# Mutating an antibody Fv against Francisella glutaredoxin

The target is glutaredoxin from Francisella.

Target sequence: MKIEIFTRDGCPFCDMAVDMFKQNGIEFKETVLNDPIKRQEFYDQMNQDKRIQSNVRTVPQIFIDDEHIGGFSDLSKRSNEFFK

Starting Fv, numbered sequentially along each chain: VH: DVQLQESGPSLVKPSQTLSLTCSVTGDSITSDSRSWIRKFPGNRLEYMGYVSKRGLTNYNPSLKSRISITRDTSKNQYYLDLNSVTTEDTATYYCANEDSGYWGQGTLVTVSA VL: DIVLTQSPATLSVTPGNSVSLSCRASQSLLIGLHWYQQKSHESPRLLIKYAKFLMSGIPSRFSGSGSGTDFTLSINSVETEDFGMYFCQQLVQSTKTFGGGTKLEIK

In silico complex, binder last:
Amino acid sequence: MKIEIFTRDGCPFCDMAVDMFKQNGIEFKETVLNDPIKRQEFYDQMNQDKRIQSNVRTVPQIFIDDEHIGGFSDLSKRSNEFFK
Amino acid sequence: DVQLQESGPSLVKPSQTLSLTCSVTGDSITSDSRSWIRKFPGNRLEYMGYVSKRGLTNYNPSLKSRISITRDTSKNQYYLDLNSVTTEDTATYYCANEDSGYWGQGTLVTVSA
Amino acid sequence: DIVLTQSPATLSVTPGNSVSLSCRASQSLLIGLHWYQQKSHESPRLLIKYAKFLMSGIPSRFSGSGSGTDFTLSINSVETEDFGMYFCQQLVQSTKTFGGGTKLEIK
Repeated sequence: MKIEIFTRDGCPFCDMAVDMFKQNGIEFKETVLNDPIKRQEFYDQMNQDKRIQSNVRTVPQIFIDDEHIGGFSDLSKRSNEFFK
Repeated sequence: DVQLQESGPSLVKPSQTLSLTCSVTGDSITSDSRSWIRKFPGNRLEYMGYVSKRGLTNYNPSLKSRISITRDTSKNQYYLDLNSVTTEDTATYYCANEDSGYWGQGTLVTVSA
Repeated sequence: DIVLTQSPATLSVTPGNSVSLSCRASQSLLIGLHWYQQKSHESPRLLIKYAKFLMSGIPSRFSGSGSGTDFTLSINSVETEDFGMYFCQQLVQSTKTFGGGTKLEIK
């Protein structure tokens, strides 16, 4: 299972998502988007293909095996699929 | 084994600065966020703030004008400074990485004339 | 700010019986709530992360449930070592507020 998460410092939901992966021994790649300009470029890139991805305006954004899961709320709803 | 230990004065006079040190062994202080938490008489816990692994601080707004959390990575220590204390700051002070379940033993600091 | 209300303030129980402790949040936490135990003269001990995930080394008689605003810590068949204070903590706001605690005492 391959996980990529996009975060920023000072984001409690980002911290919770990262901690849940660590607690479960799950490997992940974190990309920290502290620069607001780079963060907006990330959102714009994600939103270019509306057929695959929903409107992205927040962090964290989580991918599992190249599937876009969404943010922490989306991860939480599916927690039984990924966490014990 | 990971251990955290608070050190500093047990008695501080009103209007002075309360300064505490957390010494960490068995782990690098830059591997995770590092917190200060206090317990008042009467069993009320207050989260005071943290320094992130990247050095970003975040403080409880009720303390923001008085609190400073800093670290020295070469000594593997982090610090609490609380300015302008009053008797209401009398509490047991803990350093912690609470998300990992690691806490110091706590140190009682009494603020008294 | 998020307010956490723990009830009851004190819960008296005979060892062997089961109990439930409540934590209610003033706004949704999703699953962003931890539970702690603190015995006299000890540091807080993390029991449960994210509403329901039991920490390693914590007895299976402890469990957590709930999401949103209503959370429950359950202790099945209370043992004498379980008496002490129990606190919930919210992780959603940077204030990371603790509840006022529930004292679990022997009856």

All structures and effects described here were computed, and none was measured by experiment.

## 1. Light-chain L91I

The first candidate, light-chain L91I in CDR-L3, ranked worse than the starting design, which remained the incumbent. Leu91 had rested against the target's Met16, whereas the isoleucine variant could not be placed on the target with confidence. Isoleucine is just as hydrophobic but branches closer to the backbone, so shape probably mattered here.

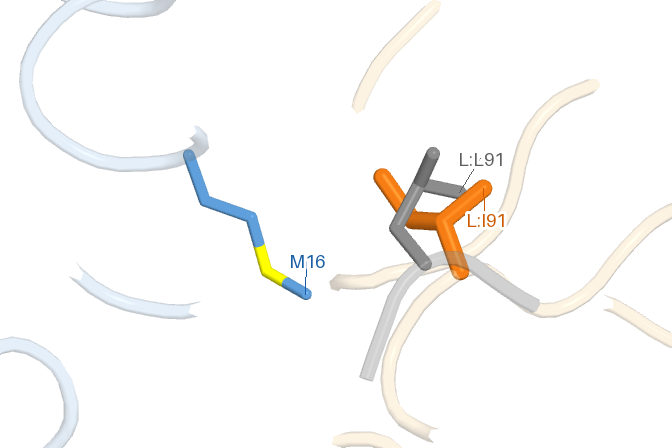
Light-chain L91I beside the target's Met16, with the old side chain gray, the new one orange and target residues blue. Only one of the repeated predictions is pictured each time, with dashes for its possible hydrogen bonds; the text goes by what most predictions agree on, which may be fewer bonds.

## 2. Light-chain F53A

Light-chain F53A, in CDR-L2, was predicted to weaken binding. The Phe53 ring had lain against the target's Met20, Phe83 and Lys84, and without it the modelled complex was uncertain. Alanine's methyl group presumably offered too little nonpolar surface to replace it.

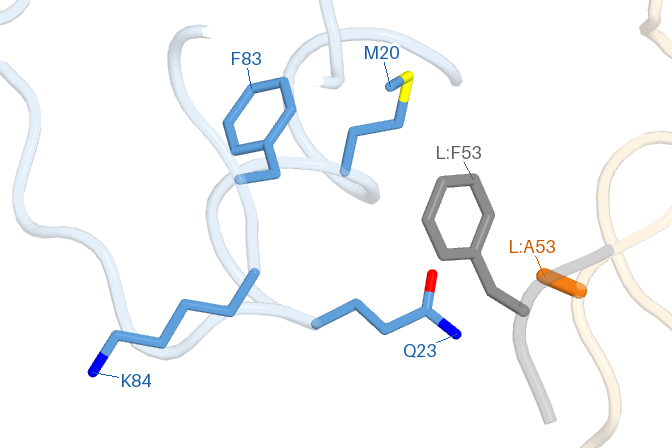
Light-chain F53A with the target's Met20, Gln23, Phe83 and Lys84.

## 3. Heavy-chain L56Y

With heavy-chain L56Y, in CDR-H2, the design ranked better and became the incumbent. Leu56 had touched only the target's Asp9, while tyrosine covered Gly10 as well. Glycine leaves the backbone exposed, which may suit a flat ring. Elsewhere, light-chain Lys49 gained contact with the target's Gln23.

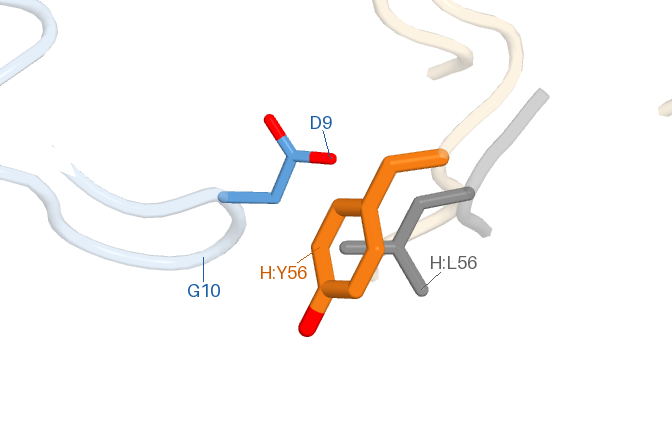
Heavy-chain L56Y with the target's Asp9 and Gly10.

## 4. Light-chain G32E

Light-chain G32E, in CDR-L1, ranked far worse than the incumbent. Gly32 had only grazed the target's Met16, and glutamate left no reliable binding arrangement. A long, charged side chain probably found neither room nor a partner there. A residue with little contact can still matter by being small.

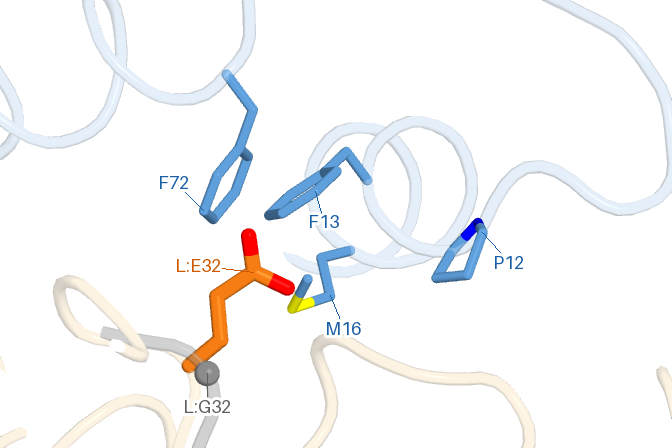
Light-chain G32E laid onto the earlier design's pose, with the target's Pro12, Phe13, Met16 and Phe72.

## 5. Light-chain F53S

The light-chain mutation F53S was predicted to weaken binding. Serine kept no consistent contact with the target, where phenylalanine had met Met20, Phe83 and Lys84. Light-chain Lys49 also lost touch with the target's Gln23. Since alanine had ranked worse too, the likely cause was the missing ring more than serine's polarity.

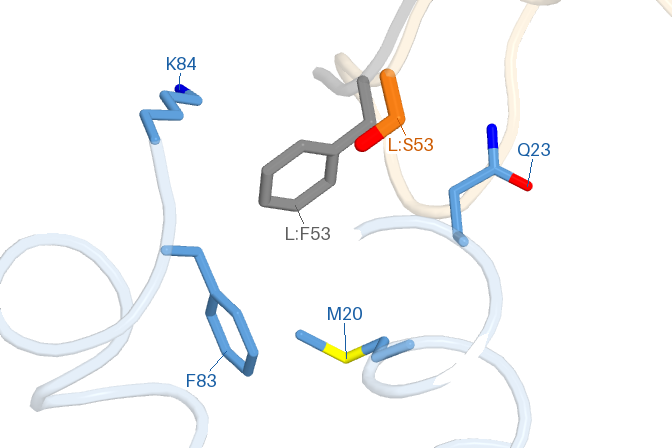
Light-chain F53S with the target's Met20, Gln23, Phe83 and Lys84.

## 6. Light-chain K49A

Light-chain K49A produced a far worse ranking. Although a framework residue, Lys49 had formed a salt bridge with the target's Asp19 and leaned against Gln23. Alanine has neither the charge nor the reach for those roles, which may explain why the predicted docking became unreliable.

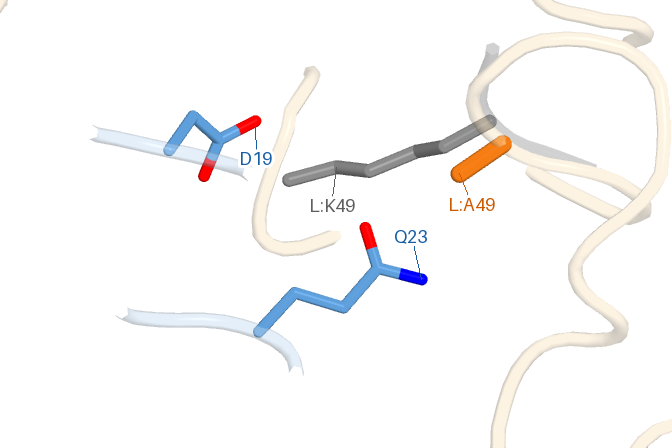
Light-chain K49A laid onto the earlier design's pose, with the target's Asp19 and Gln23.

## 7. Heavy-chain R54M

Heavy-chain R54M, in CDR-H2, was predicted to weaken binding greatly. In the incumbent, Arg54 made salt bridges to the target's Asp9 and Glu30 and touched Val32. The methionine variant had no well-defined position on the target. Methionine is long and flexible but neutral, suggesting that this acidic patch needed arginine's charged, hydrogen-bonding tip.

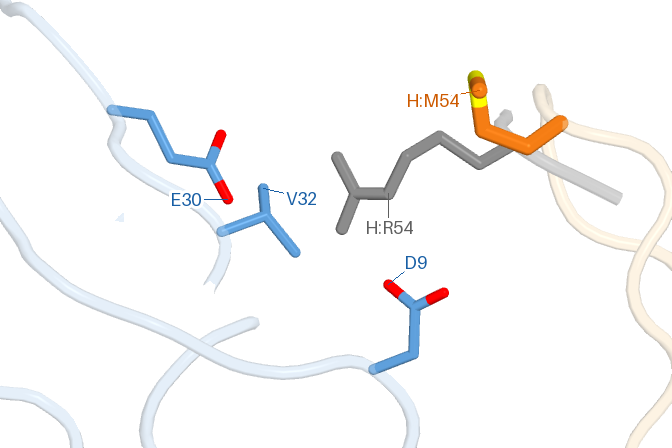
Heavy-chain R54M with the target's Asp9, Glu30 and Val32.

## 8. Light-chain I31N

The candidate carrying light-chain I31N, in CDR-L1, ranked far worse. Ile31 had nestled among the target's Met20, Phe72 and Ser76, and asparagine gave no trustworthy model of the complex. The two residues are of similar size, but burying an amide in these largely nonpolar surroundings probably cost hydrogen bonds to water without replacing them.

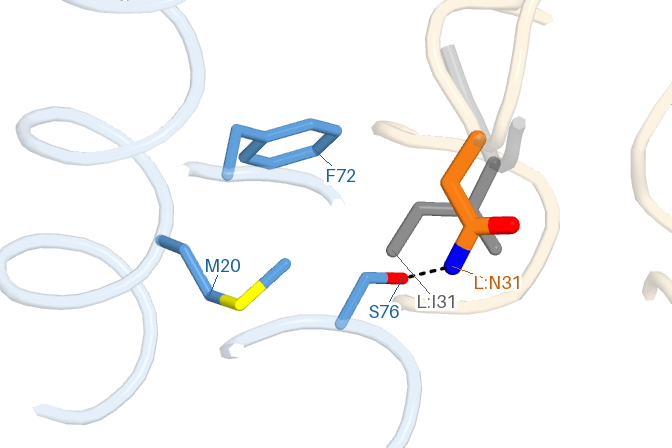
Light-chain I31N with the target's Met20, Phe72 and Ser76.

## 9. Light-chain K52R

Light-chain K52R, in CDR-L2, left the ranking essentially unchanged and was not kept. Lys52 had hydrogen-bonded to the target's Asn80, and arginine bonded to Ser79 as well. Light-chain Leu30 also picked up the target's Phe13. The contacts do not explain why these additions brought no gain.

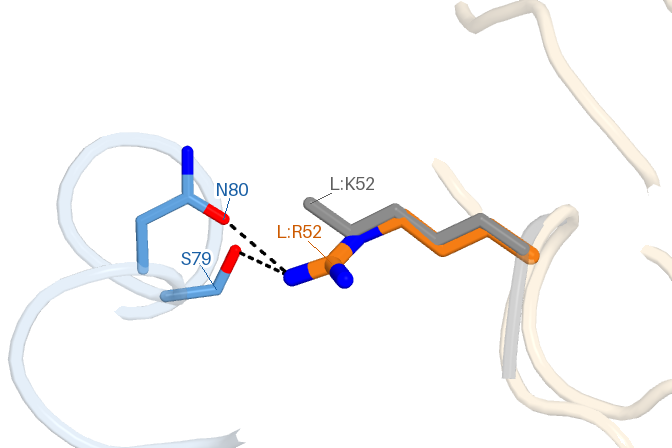
Light-chain K52R with the target's Ser79 and Asn80.

## 10. Light-chain Y50R

For light-chain Y50R, in CDR-L2, predicted binding weakened sharply. Tyr50 had lain across the target's Met16, Asp19 and Met20 and hydrogen-bonded to Asp19. Arginine could in principle pair with that aspartate, yet no dependable complex emerged. Its charged chain was probably a poor substitute for a ring against the methionines.

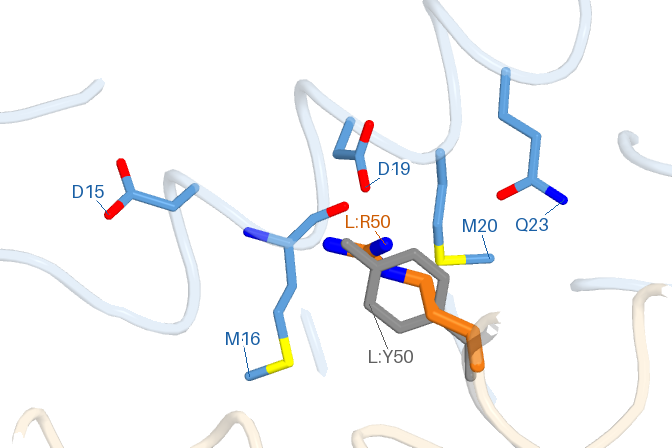
Light-chain Y50R laid onto the earlier design's pose, with the target's Asp15, Met16, Asp19, Met20 and Gln23.

## 11. Light-chain Y50Q

Light-chain Y50Q ranked far worse, and its placement on the target was uncertain. Glutamine can donate a hydrogen bond, as Tyr50 did to the target's Asp19, but lacks a broad face to set against Met16 and Met20. Because glutamine is neutral, added charge could not be the whole problem at this position.

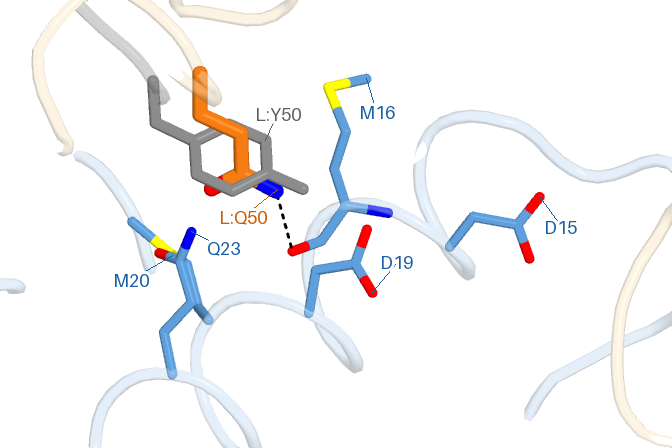
Light-chain Y50Q with the target's Asp15, Met16, Asp19, Met20 and Gln23.

## 12. Light-chain L91F

Light-chain L91F was predicted to weaken binding severely. Leucine's contact with the target's Met16 gave way to a poorly determined complex. Together with the isoleucine result, this suggested a close-fitting space that accepted neither different branching nor a bulkier ring.

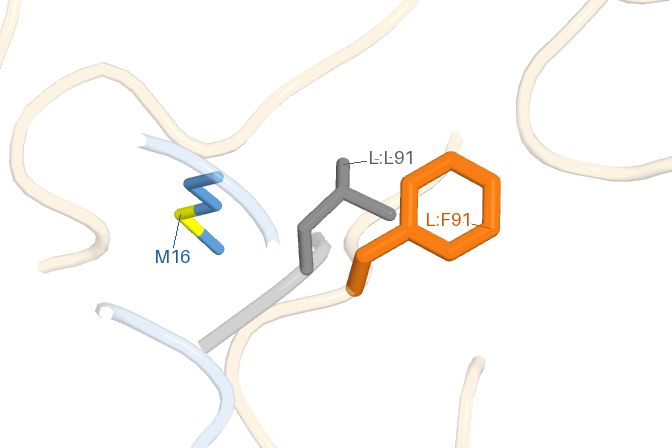
Light-chain L91F with the target's Met16.

## 13. Light-chain L30S

Light-chain L30S, in CDR-L1, ranked far worse than the incumbent. Leu30 had sat against the target's Phe72 and Ser73, while serine merely brushed Phe72 and Ser76. Losing hydrophobic cover over Phe72 was the likely cost.

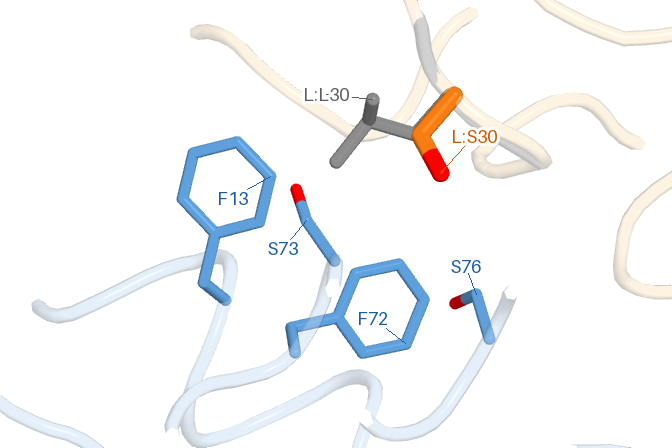
Light-chain L30S with the target's Phe13, Phe72, Ser73 and Ser76.

## 14. Heavy-chain D99G

Heavy-chain D99G, in CDR-H3, was predicted to strengthen binding and was carried forward with L56Y. Asp99 had made a salt bridge with the target's Lys22, but it also pressed against the like-charged Asp19. Glycine made no lasting target contact, and light-chain Lys49 gained a hydrogen bond to the target's Gln23. Relief from repulsion apparently outweighed the lost salt bridge, although glycine's backbone freedom may also have helped.

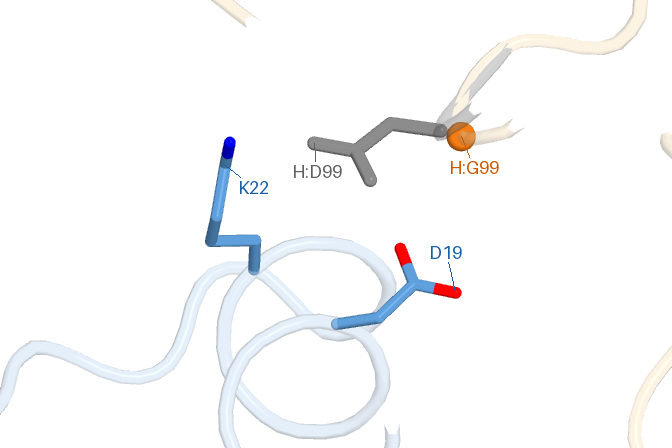
Heavy-chain D99G with the target's Asp19 and Lys22.

## 15. Light-chain Y50N

Against the new incumbent, light-chain Y50N ranked far worse and could not be docked reliably. Asparagine is shorter than glutamine, and seemed no better able to reproduce tyrosine's cover of the target's Met16 and Met20 along with its hydrogen bond to Asp19.

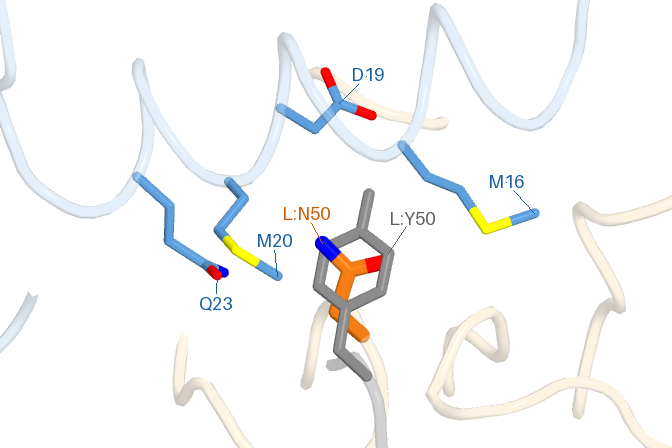
Light-chain Y50N with the target's Met16, Asp19, Met20 and Gln23.

## 16. Light-chain Y50I

With light-chain Y50I, binding was predicted to weaken greatly, and the complex was again ill-defined. Isoleucine offers nonpolar surface for the target's methionines but no side-chain hydrogen bond for Asp19. Charged, polar and aliphatic replacements had all fared alike, suggesting that the site needed tyrosine's flat ring, probably together with its hydroxyl.

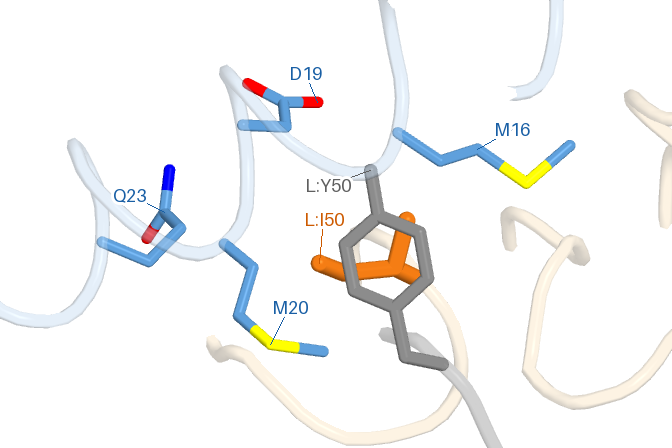
Light-chain Y50I with the target's Met16, Asp19, Met20 and Gln23.

## 17. Light-chain S94E

Light-chain S94E, in CDR-L3, ranked better and was kept. Ser94 had scarcely reached the target's Pro12, whereas glutamate lay against Gly10 and Pro12. It formed no salt bridge, so its length may have mattered more than its charge. Heavy-chain Lys53 also gained a salt bridge to the target's Glu30, and light-chain Val92 reached the target's Met16, so the benefit may have been partly indirect.

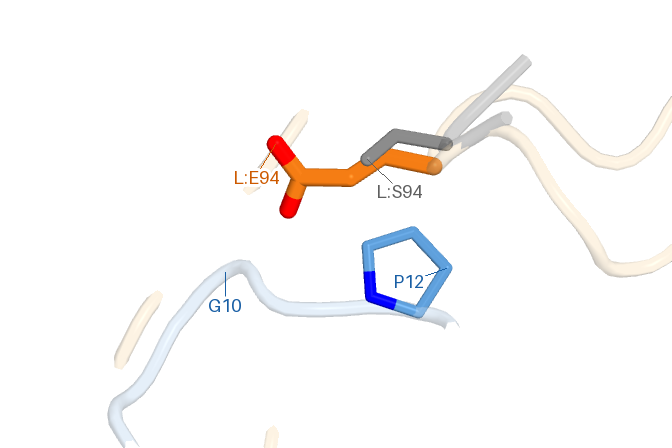
Light-chain S94E with the target's Gly10 and Pro12.

## The final design

The best design combined heavy-chain L56Y and D99G with light-chain S94E. It ranked far better than the start, and its interface was predicted with confidence.

Final sequence: VH: DVQLQESGPSLVKPSQTLSLTCSVTGDSITSDSRSWIRKFPGNRLEYMGYVSKRGYTNYNPSLKSRISITRDTSKNQYYLDLNSVTTEDTATYYCANEGSGYWGQGTLVTVSA VL: DIVLTQSPATLSVTPGNSVSLSCRASQSLLIGLHWYQQKSHESPRLLIKYAKFLMSGIPSRFSGSGSGTDFTLSINSVETEDFGMYFCQQLVQETKTFGGGTKLEIK

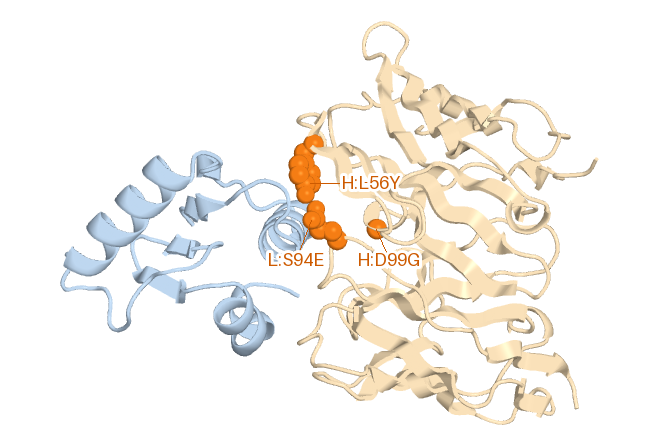
The final complex, with the target pale blue, the binder pale orange and side chains that differ from the start as orange spheres.

## What this target wants from a binder

The predictions favored close-fitting nonpolar cover over the target's Met16, Met20 and Phe72, supplied by light-chain Leu30, Ile31, Tyr50 and Leu91. Tyr50 suited its site by also hydrogen-bonding to the target's Asp19. Light-chain position 53 preferred phenylalanine to small residues, although in the final model its ring touched only the target's Lys84.

Around that core, the models favored positive partners for acidic groups: light-chain Lys49 for the target's Asp19, and heavy-chain Arg54 for its Asp9 and Glu30. The target's Asp9, Gly10 and Pro12 offered room for larger side chains, namely heavy-chain Tyr56 and light-chain Glu94. Lysine and arginine served about equally at light-chain position 52.

The predictions argued against putting small or polar residues on the nonpolar patch, reshaping light-chain Leu91, replacing light-chain Gly32 with a long acid, or neutralizing light-chain Lys49 or heavy-chain Arg54. They also disfavored an acid at heavy-chain position 99, beside the target's Asp19, even when it made a salt bridge of its own.